A minibinder for a Sphingomonas DUF6916 family protein

The target is a DUF6916 family protein from Sphingomonas, or possibly one domain of it: MTEAMVAIERFAPCVGQAFSIGDAPDGPALKLVEASPLTAHGNAVRAPFVLLFQSAHVPMLQQASYRLANPTAGTLDIFLVPVGRDAAGTLYEAVFN

We start from this 79-residue helical binder: NNGEGLSEEELLEIVDEFMEYSDEIDEVKAEIKAVKGKDPVALAELKAEKKELYAERREILMEYGSPRFYNLLYRRLAQ

Predicted starting complex, target first:
């Protein structure tokens, strides 16, 4: 199915680009700041990877699945976890196994 | 299962461990920025270290990720 085709190559060209949440034009935006491969363990079906997003949006988004959209990557549901903060805002991690 | 049966105190200790990895990742990111374009061997070593730190922090989420854990982590980050 189409979920098996979600690979790092869908996101790598989007590093530095914004993703929108939901259909609201005024909703929070997240900048994709990193897309990195991860070490596969055992019988991995897909080459695993991690995405790191950053947003200055306040309040910090709670961990949840969000409908994210970007003109290049398209639209998909991504589970985001806040993992850190810096001067540019909160960092959110999404792991694809 | 993941974190089921752990006390709040035990979960907070795991949040502390998570935050320590995040601090180490931030330090490695700063070192990468300092050597980028200057020392390709050091850069490659730092990128490998960052990859390992991300993997270790991710294992915490995979093992202990639960609504209780995520809420405690959220509160810690919001402080």
């Amino acid at each position: 199915m189409t979920e098996a085709m979600v690979a790092i190559e869908r996101f790598a060209p989007c590093v530095g680009q914004a993703f929108s949440i939901g259909d609201a034009p005024d909703g929070p935006a997240l900048k994709l700041v990193e897309a990195s491969p991860l070490t596969a363990h055992g019988n991995a079906v897909r080459a695993p990877f991690v995405l790191l997003f950053q947003s200055a949006h306040v309040p910090m988004l709670q961990q949840a699945s969000y409908r994210l959209a970007n003109p290049t990557a398209g639209t998909l549901d991504i589970f985001l976890v806040p993992v850190g903060r810096d001067a540019a805002g909160t960092l959110y991690e999404a792991v694809f196994n | 299962n993941n974190g089921e049966g752990l006390s709040e105190e035990e979960l907070l200790e795991i949040v502390d461990e998570f935050m320590e990895y995040s601090d180490e990742i931030d330090e490695v990111k700063a070192e990468i920025k300092a050597v980028k374009g200057k020392d390709p061997v050091a850069l490659a070593e730092l990128k490998a270290e960052k990859k390992e730190l991300y993997a270790e922090r991710r294992e915490i989420l995979m093992e202990y990720g639960s609504p209780r854990f995520y809420n405690l982590l959220y509160r810690r980050l919001a402080q």

The site combines hydrophobic strand residues of the target, including V81, P82, V83 and V95, with charged neighbours E34, R85 and E93 and a loop running from M60 to Q63. The binder meets it with F18 on helix 1, R57 and R58 on helix 2, and Y70, N71, Y74 and L77 on helix 3.

All the structures and binding effects here come from prediction, with nothing measured at the bench. Each design makes substitutions in the best binder so far, the incumbent, and is compared with it.

Design 1. K51D and Y54L, both on helix 2, leave predicted binding about level. Neither position holds a steady target contact before or after, which may explain the tolerance, although the binder's N71 loses its hydrogen bond to target Q63. We keep the starting design.

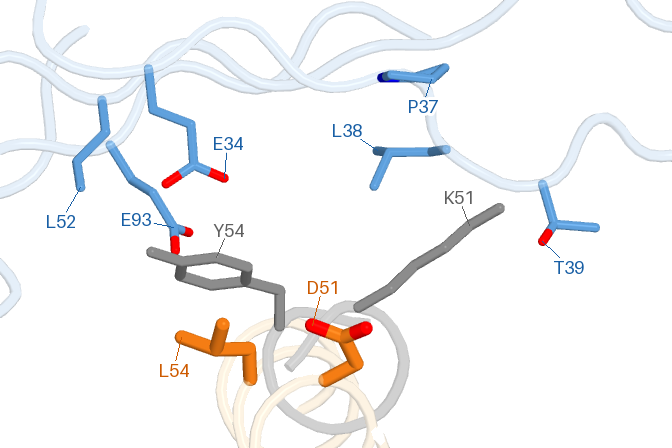
Y54L and K51D near target E34, L38 and L52, with old side chains gray, new ones orange and target residues blue. The close-ups each come from a single predicted structure, whose polar contacts are dashed; a bond that most other predictions lack is treated as absent in the text.

Design 2. Y70G with L73Q gives a large predicted loss. On helix 3, Y70 lies against target Q63, F79 and V81, while L73 grazes V81 and P82. The variant has no reliable placement on the target, perhaps because both substitutions strip away hydrophobic surface.

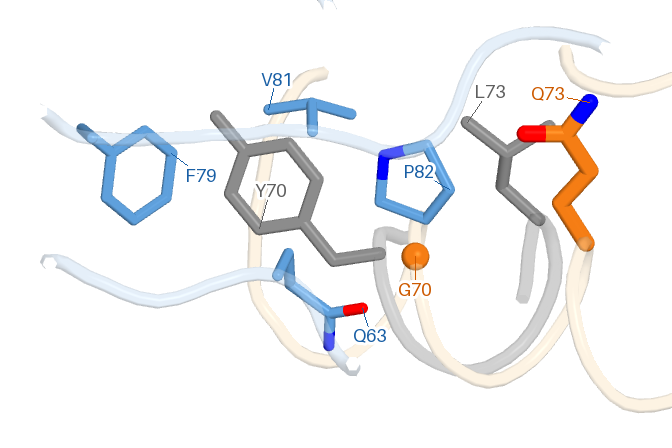
Y70G and L73Q overlaid on the incumbent's pose, with target Q63, F79, V81 and P82.

Design 3. With F18G and L73H, the model finds binding far less likely and cannot dock the binder convincingly. Glycine removes the ring that covers target V83 and may destabilize helix 1. But L73 is replaced again, so we cannot blame F18G alone.

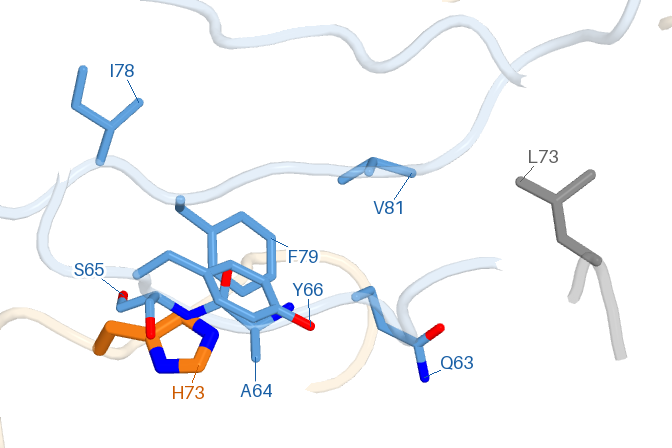
L73H overlaid on the incumbent's pose, near target Q63, F79 and V81.

Design 4. R57L, Y70W and Y74N bring a large predicted loss. In the incumbent, R57 rests on target V83, Y70 covers Q63, F79 and V81, and Y74 lies along target M60, L61 and Q62, hydrogen-bonding to the M60 backbone. With all three altered, no dependable complex emerges, and their effects are inseparable.

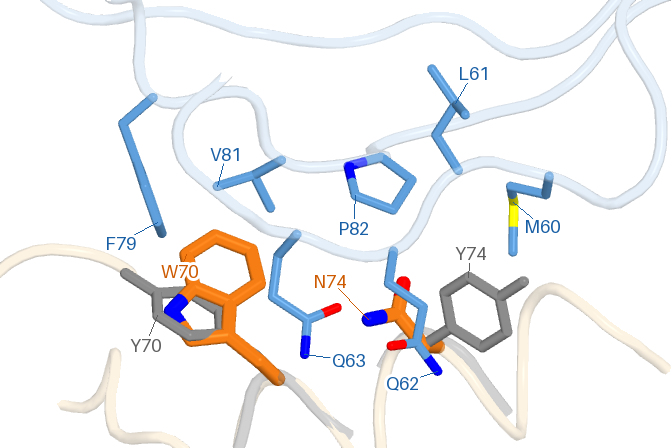
Y74N and Y70W overlaid on the incumbent's pose, with target M60 to Q63, F79 and V81.

Design 5. K50E and L61F make the binder less likely to bind, by the model. At binder position 61, a light touch on target V81 and E93 becomes firmer packing against V81 and V95, so added contact does not guarantee a gain. Position 50 has no steady partner either way, though its new negative charge may be unwelcome near an acidic patch.

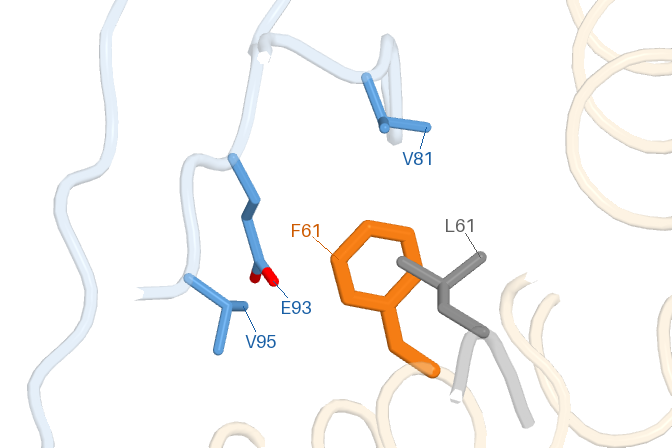
L61F with target V81, E93 and V95.

Design 6. For S22Q with Y74S, the predicted loss is large, and the binder's position becomes uncertain. S22, on helix 1, only brushes target V83. The likelier cause is Y74S, since serine is too short to reproduce tyrosine's packing and hydrogen bond along the target's M60 loop.

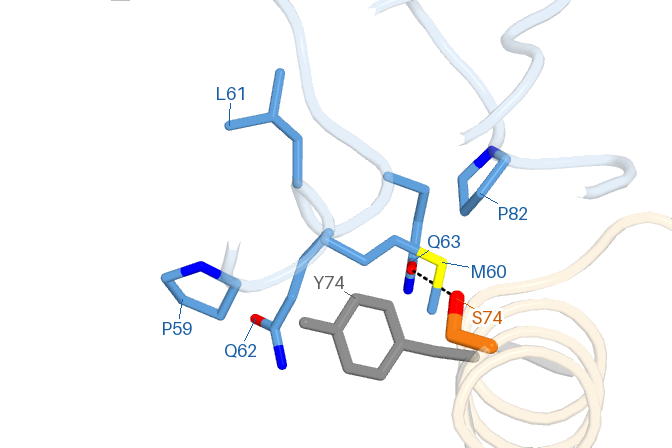
Y74S beside target P59 to Q63 and P82.

Design 7. Y54F and Y74N leave binding far less likely in the model, again without a trustworthy pose. Y54F merely removes a hydroxyl from a residue with no steady target contact. That points to Y74N: asparagine can hydrogen-bond, but lacks the ring that spans the target loop.

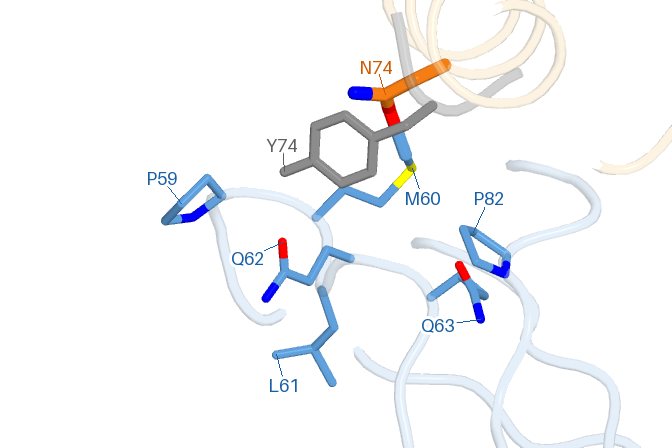
Y74N beside target P59 to Q63 and P82.

Design 8. F18M with R58M produces a predicted loss. M18 still sits on target V83, and M58 on L38 and V95, so the contacts do not explain it. Ring shape at 18 or positive charge at 58 may contribute something methionine cannot.

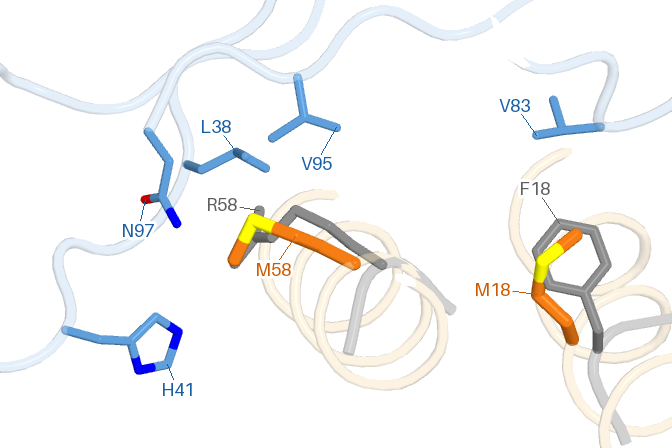
R58M and F18M with target L38, V83 and V95.

Design 9. N71L, Y74A and L77G cause a large predicted loss, with no credible docking. These helix 3 substitutions remove N71's means of hydrogen-bonding to target Q63, the Y74 ring, and the leucine that contacts target M60, P82 and V83. Probably too little of this face remains to locate the binder.

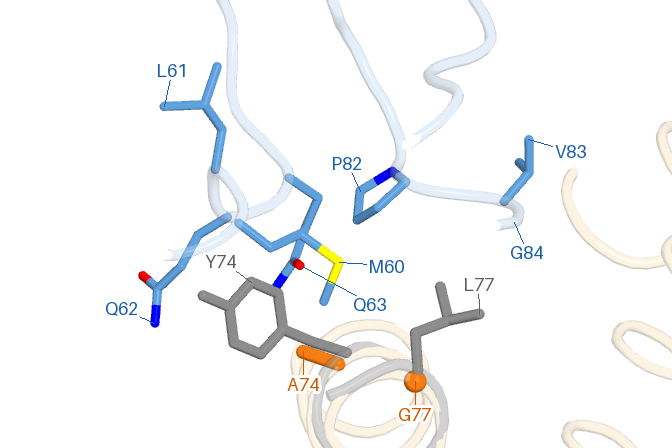
Y74A and L77G overlaid on the incumbent's pose, with target M60 to Q63 and P82 to G84.

Design 10. K51I, L61M and Y70L give a predicted gain and make a new incumbent. I51, like the lysine, has no steady partner. M61 grazes target V81 and V83, and L70 keeps Q63 while giving up F79 and V81. The aromatic ring at 70 is evidently dispensable here, but these contacts do not explain the gain or single out a substitution.

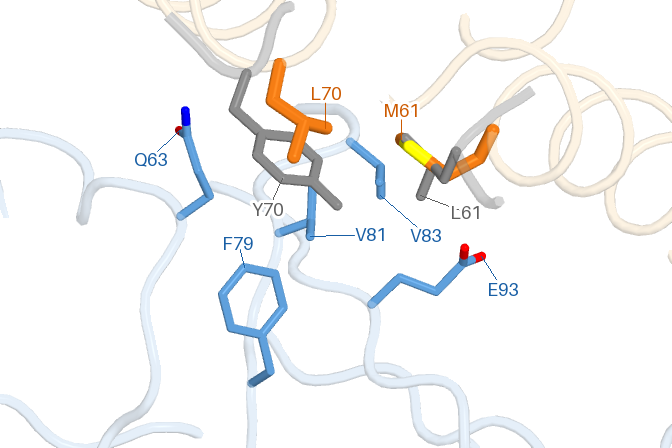
Y70L and L61M with target Q63, F79, V81 and V83.

Design 11. S22L with R58Y is far less likely to bind, by the model. In the new incumbent, S22 hydrogen-bonds to the backbone of target V83, and leucine trades that bond for packing. Y58 keeps target L38, exchanges V50 for V95 and hydrogen-bonds to N97, while the binder's L77 loses target G84. The new contacts apparently cannot make up for the lost hydroxyl, the lost charge, or both.

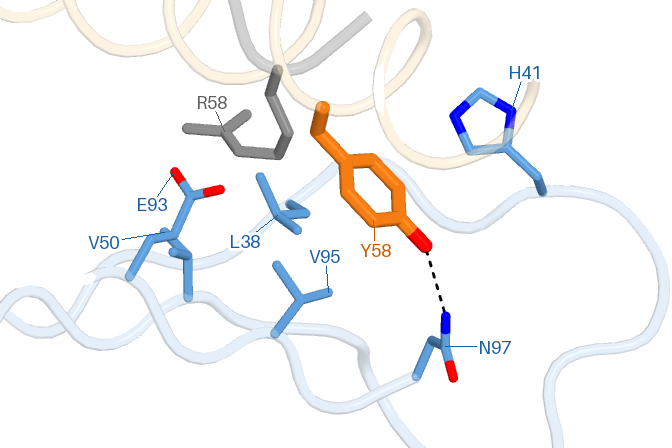
R58Y with target L38, V50, V95 and N97.

Design 12. Y54H and Q79R yield a predicted gain, and we carry both forward. Position 54 goes from packing against target L52 to skimming E93, and the binder's Y74 loses target P82. Position 79, in the terminal loop, keeps its hydrogen bond to target R85, a main-chain interaction available to either residue. The contacts leave the gain unexplained.

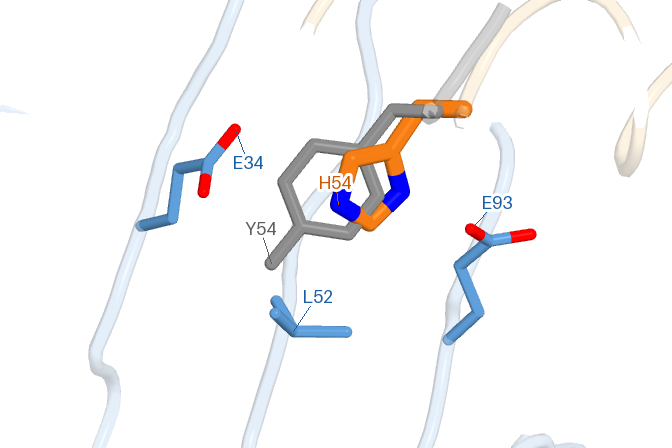
Y54H with target E34, L52 and E93.

Design 13. M62S and L70H result in a large predicted loss. H70 stays against target Q63 and even adds a hydrogen bond to it, while binder position 62, on helix 2, loses its faint contact with target H41. Both substitutions make hydrophobic positions polar, which might weaken the interface or the binder's own packing.

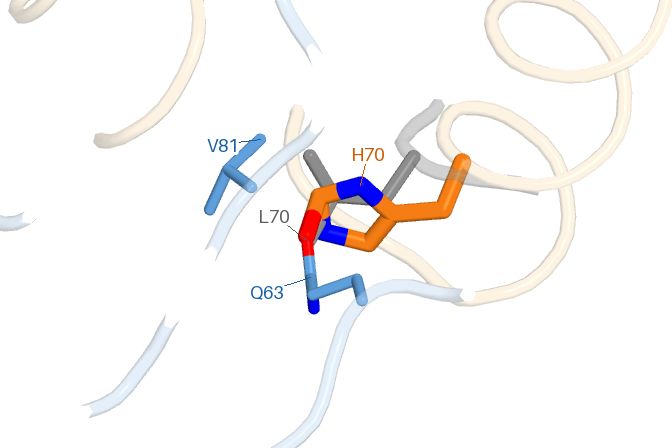
L70H with target Q63 and V81.

Design 14. With S22R and H54T, the model makes binding less likely. R22 loses serine's hydrogen bond and only grazes target V83 and G84, while position 54 still skims E93. The binder's R57 and R79 also lose their hydrogen bonds to target V83 and R85. A long side chain at 22 may be pushing the binder away from this strand.

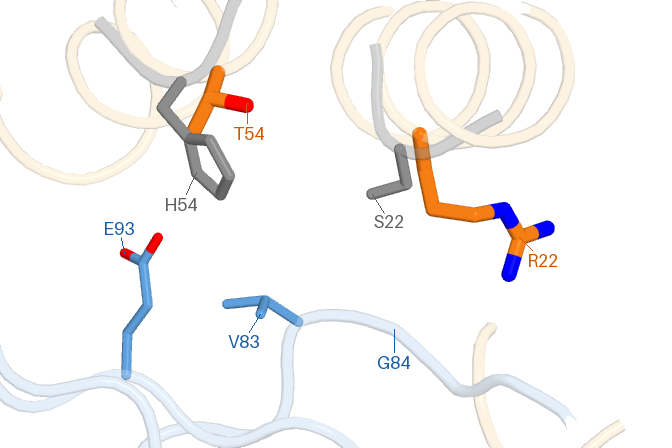
S22R and H54T with target V83, G84 and E93.

Design 15. F18L, R57L and M62Y lead to a large predicted loss. L18 still contacts target V83, while Y62 loses touch with H41. In the incumbent, R57 lies on V83, hydrogen-bonds to its backbone and forms a salt bridge with target E93; leucine only brushes both. Salt bridges from binder K29 to target D86 and binder R58 to target E93 also vanish. This polar network seems to outweigh H54's new hydrogen bond and packing with target E34.

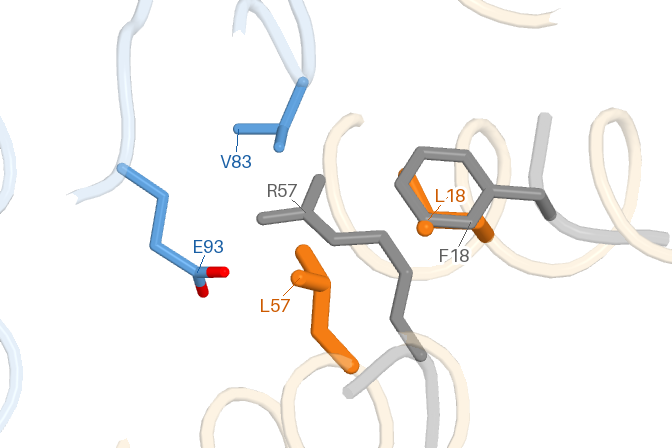
R57L and F18L with target V83 and E93.

Design 16. After F18L, M61F and L77Y, binding is far less likely by the model, which finds no convincing arrangement. The incumbent's F18 and M61 both meet target V83, and L77 nestles against M60, P82, V83 and G84. Tyrosine may be too bulky there, though the other two substitutions have each appeared in earlier losses.

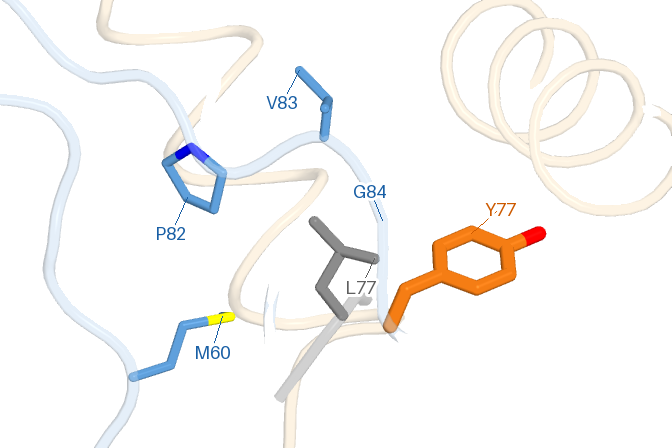
L77Y overlaid on the incumbent's pose, with target M60 and P82 to G84.

Design 17. D26N with M61L gives a predicted gain, and both are kept. On helix 1, D26 only grazes target R85, whereas N26 hydrogen-bonds to its backbone; an amide can donate a hydrogen bond as well as accept one. The binder's restored L61 settles against target V81 more firmly than methionine does. Either change could be responsible.

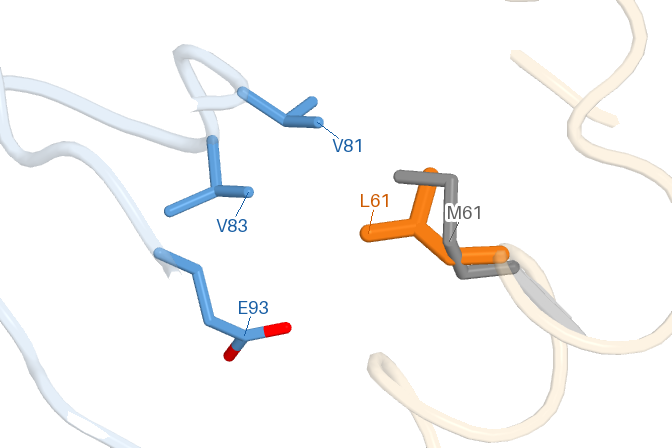
M61L with target V81, V83 and E93.

Design 17 is the best overall, a large predicted gain over the start with a confidently modelled interface. It carries D26N, K51I, Y54H, Y70L and Q79R: NNGEGLSEEELLEIVDEFMEYSDEINEVKAEIKAVKGKDPVALAELKAEKIELHAERREILMEYGSPRFLNLLYRRLAR

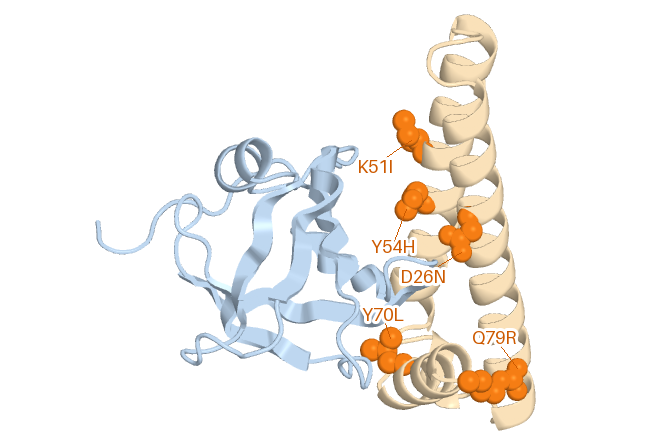
The final complex, with the target pale blue, the binder pale orange and side chains that differ from the start as orange spheres.

So what does this target want? Because substitutions always come in groups, we are inferring, but the predictions favor hydrophobic cover over its V81 to G84 stretch from binder F18, L61 and L77. They favor the ring and hydroxyl of Y74 along the target's M60 loop, with L70 and N71 meeting target Q63.

They also favor hydrogen bonds to the target's backbone, from a small S22 and a long R57 at V83, and from N26 at R85, which the main chain of binder L77 and R79 also engages. Positive binder residues suit the acidic rim: K29 pairs with target D86, K50 with E34, and R57 with E93, while R58 lies across L38 and V95. Positions 51 and 54 appear more forgiving.

The predictions argue against shrinking F18 or Y74, enlarging S22, removing the charge at 57 or 58, putting aromatic rings at 61 or 77, and replacing M62 or L73. An extra contact, even a hydrogen bond, does not by itself make a better predicted binder.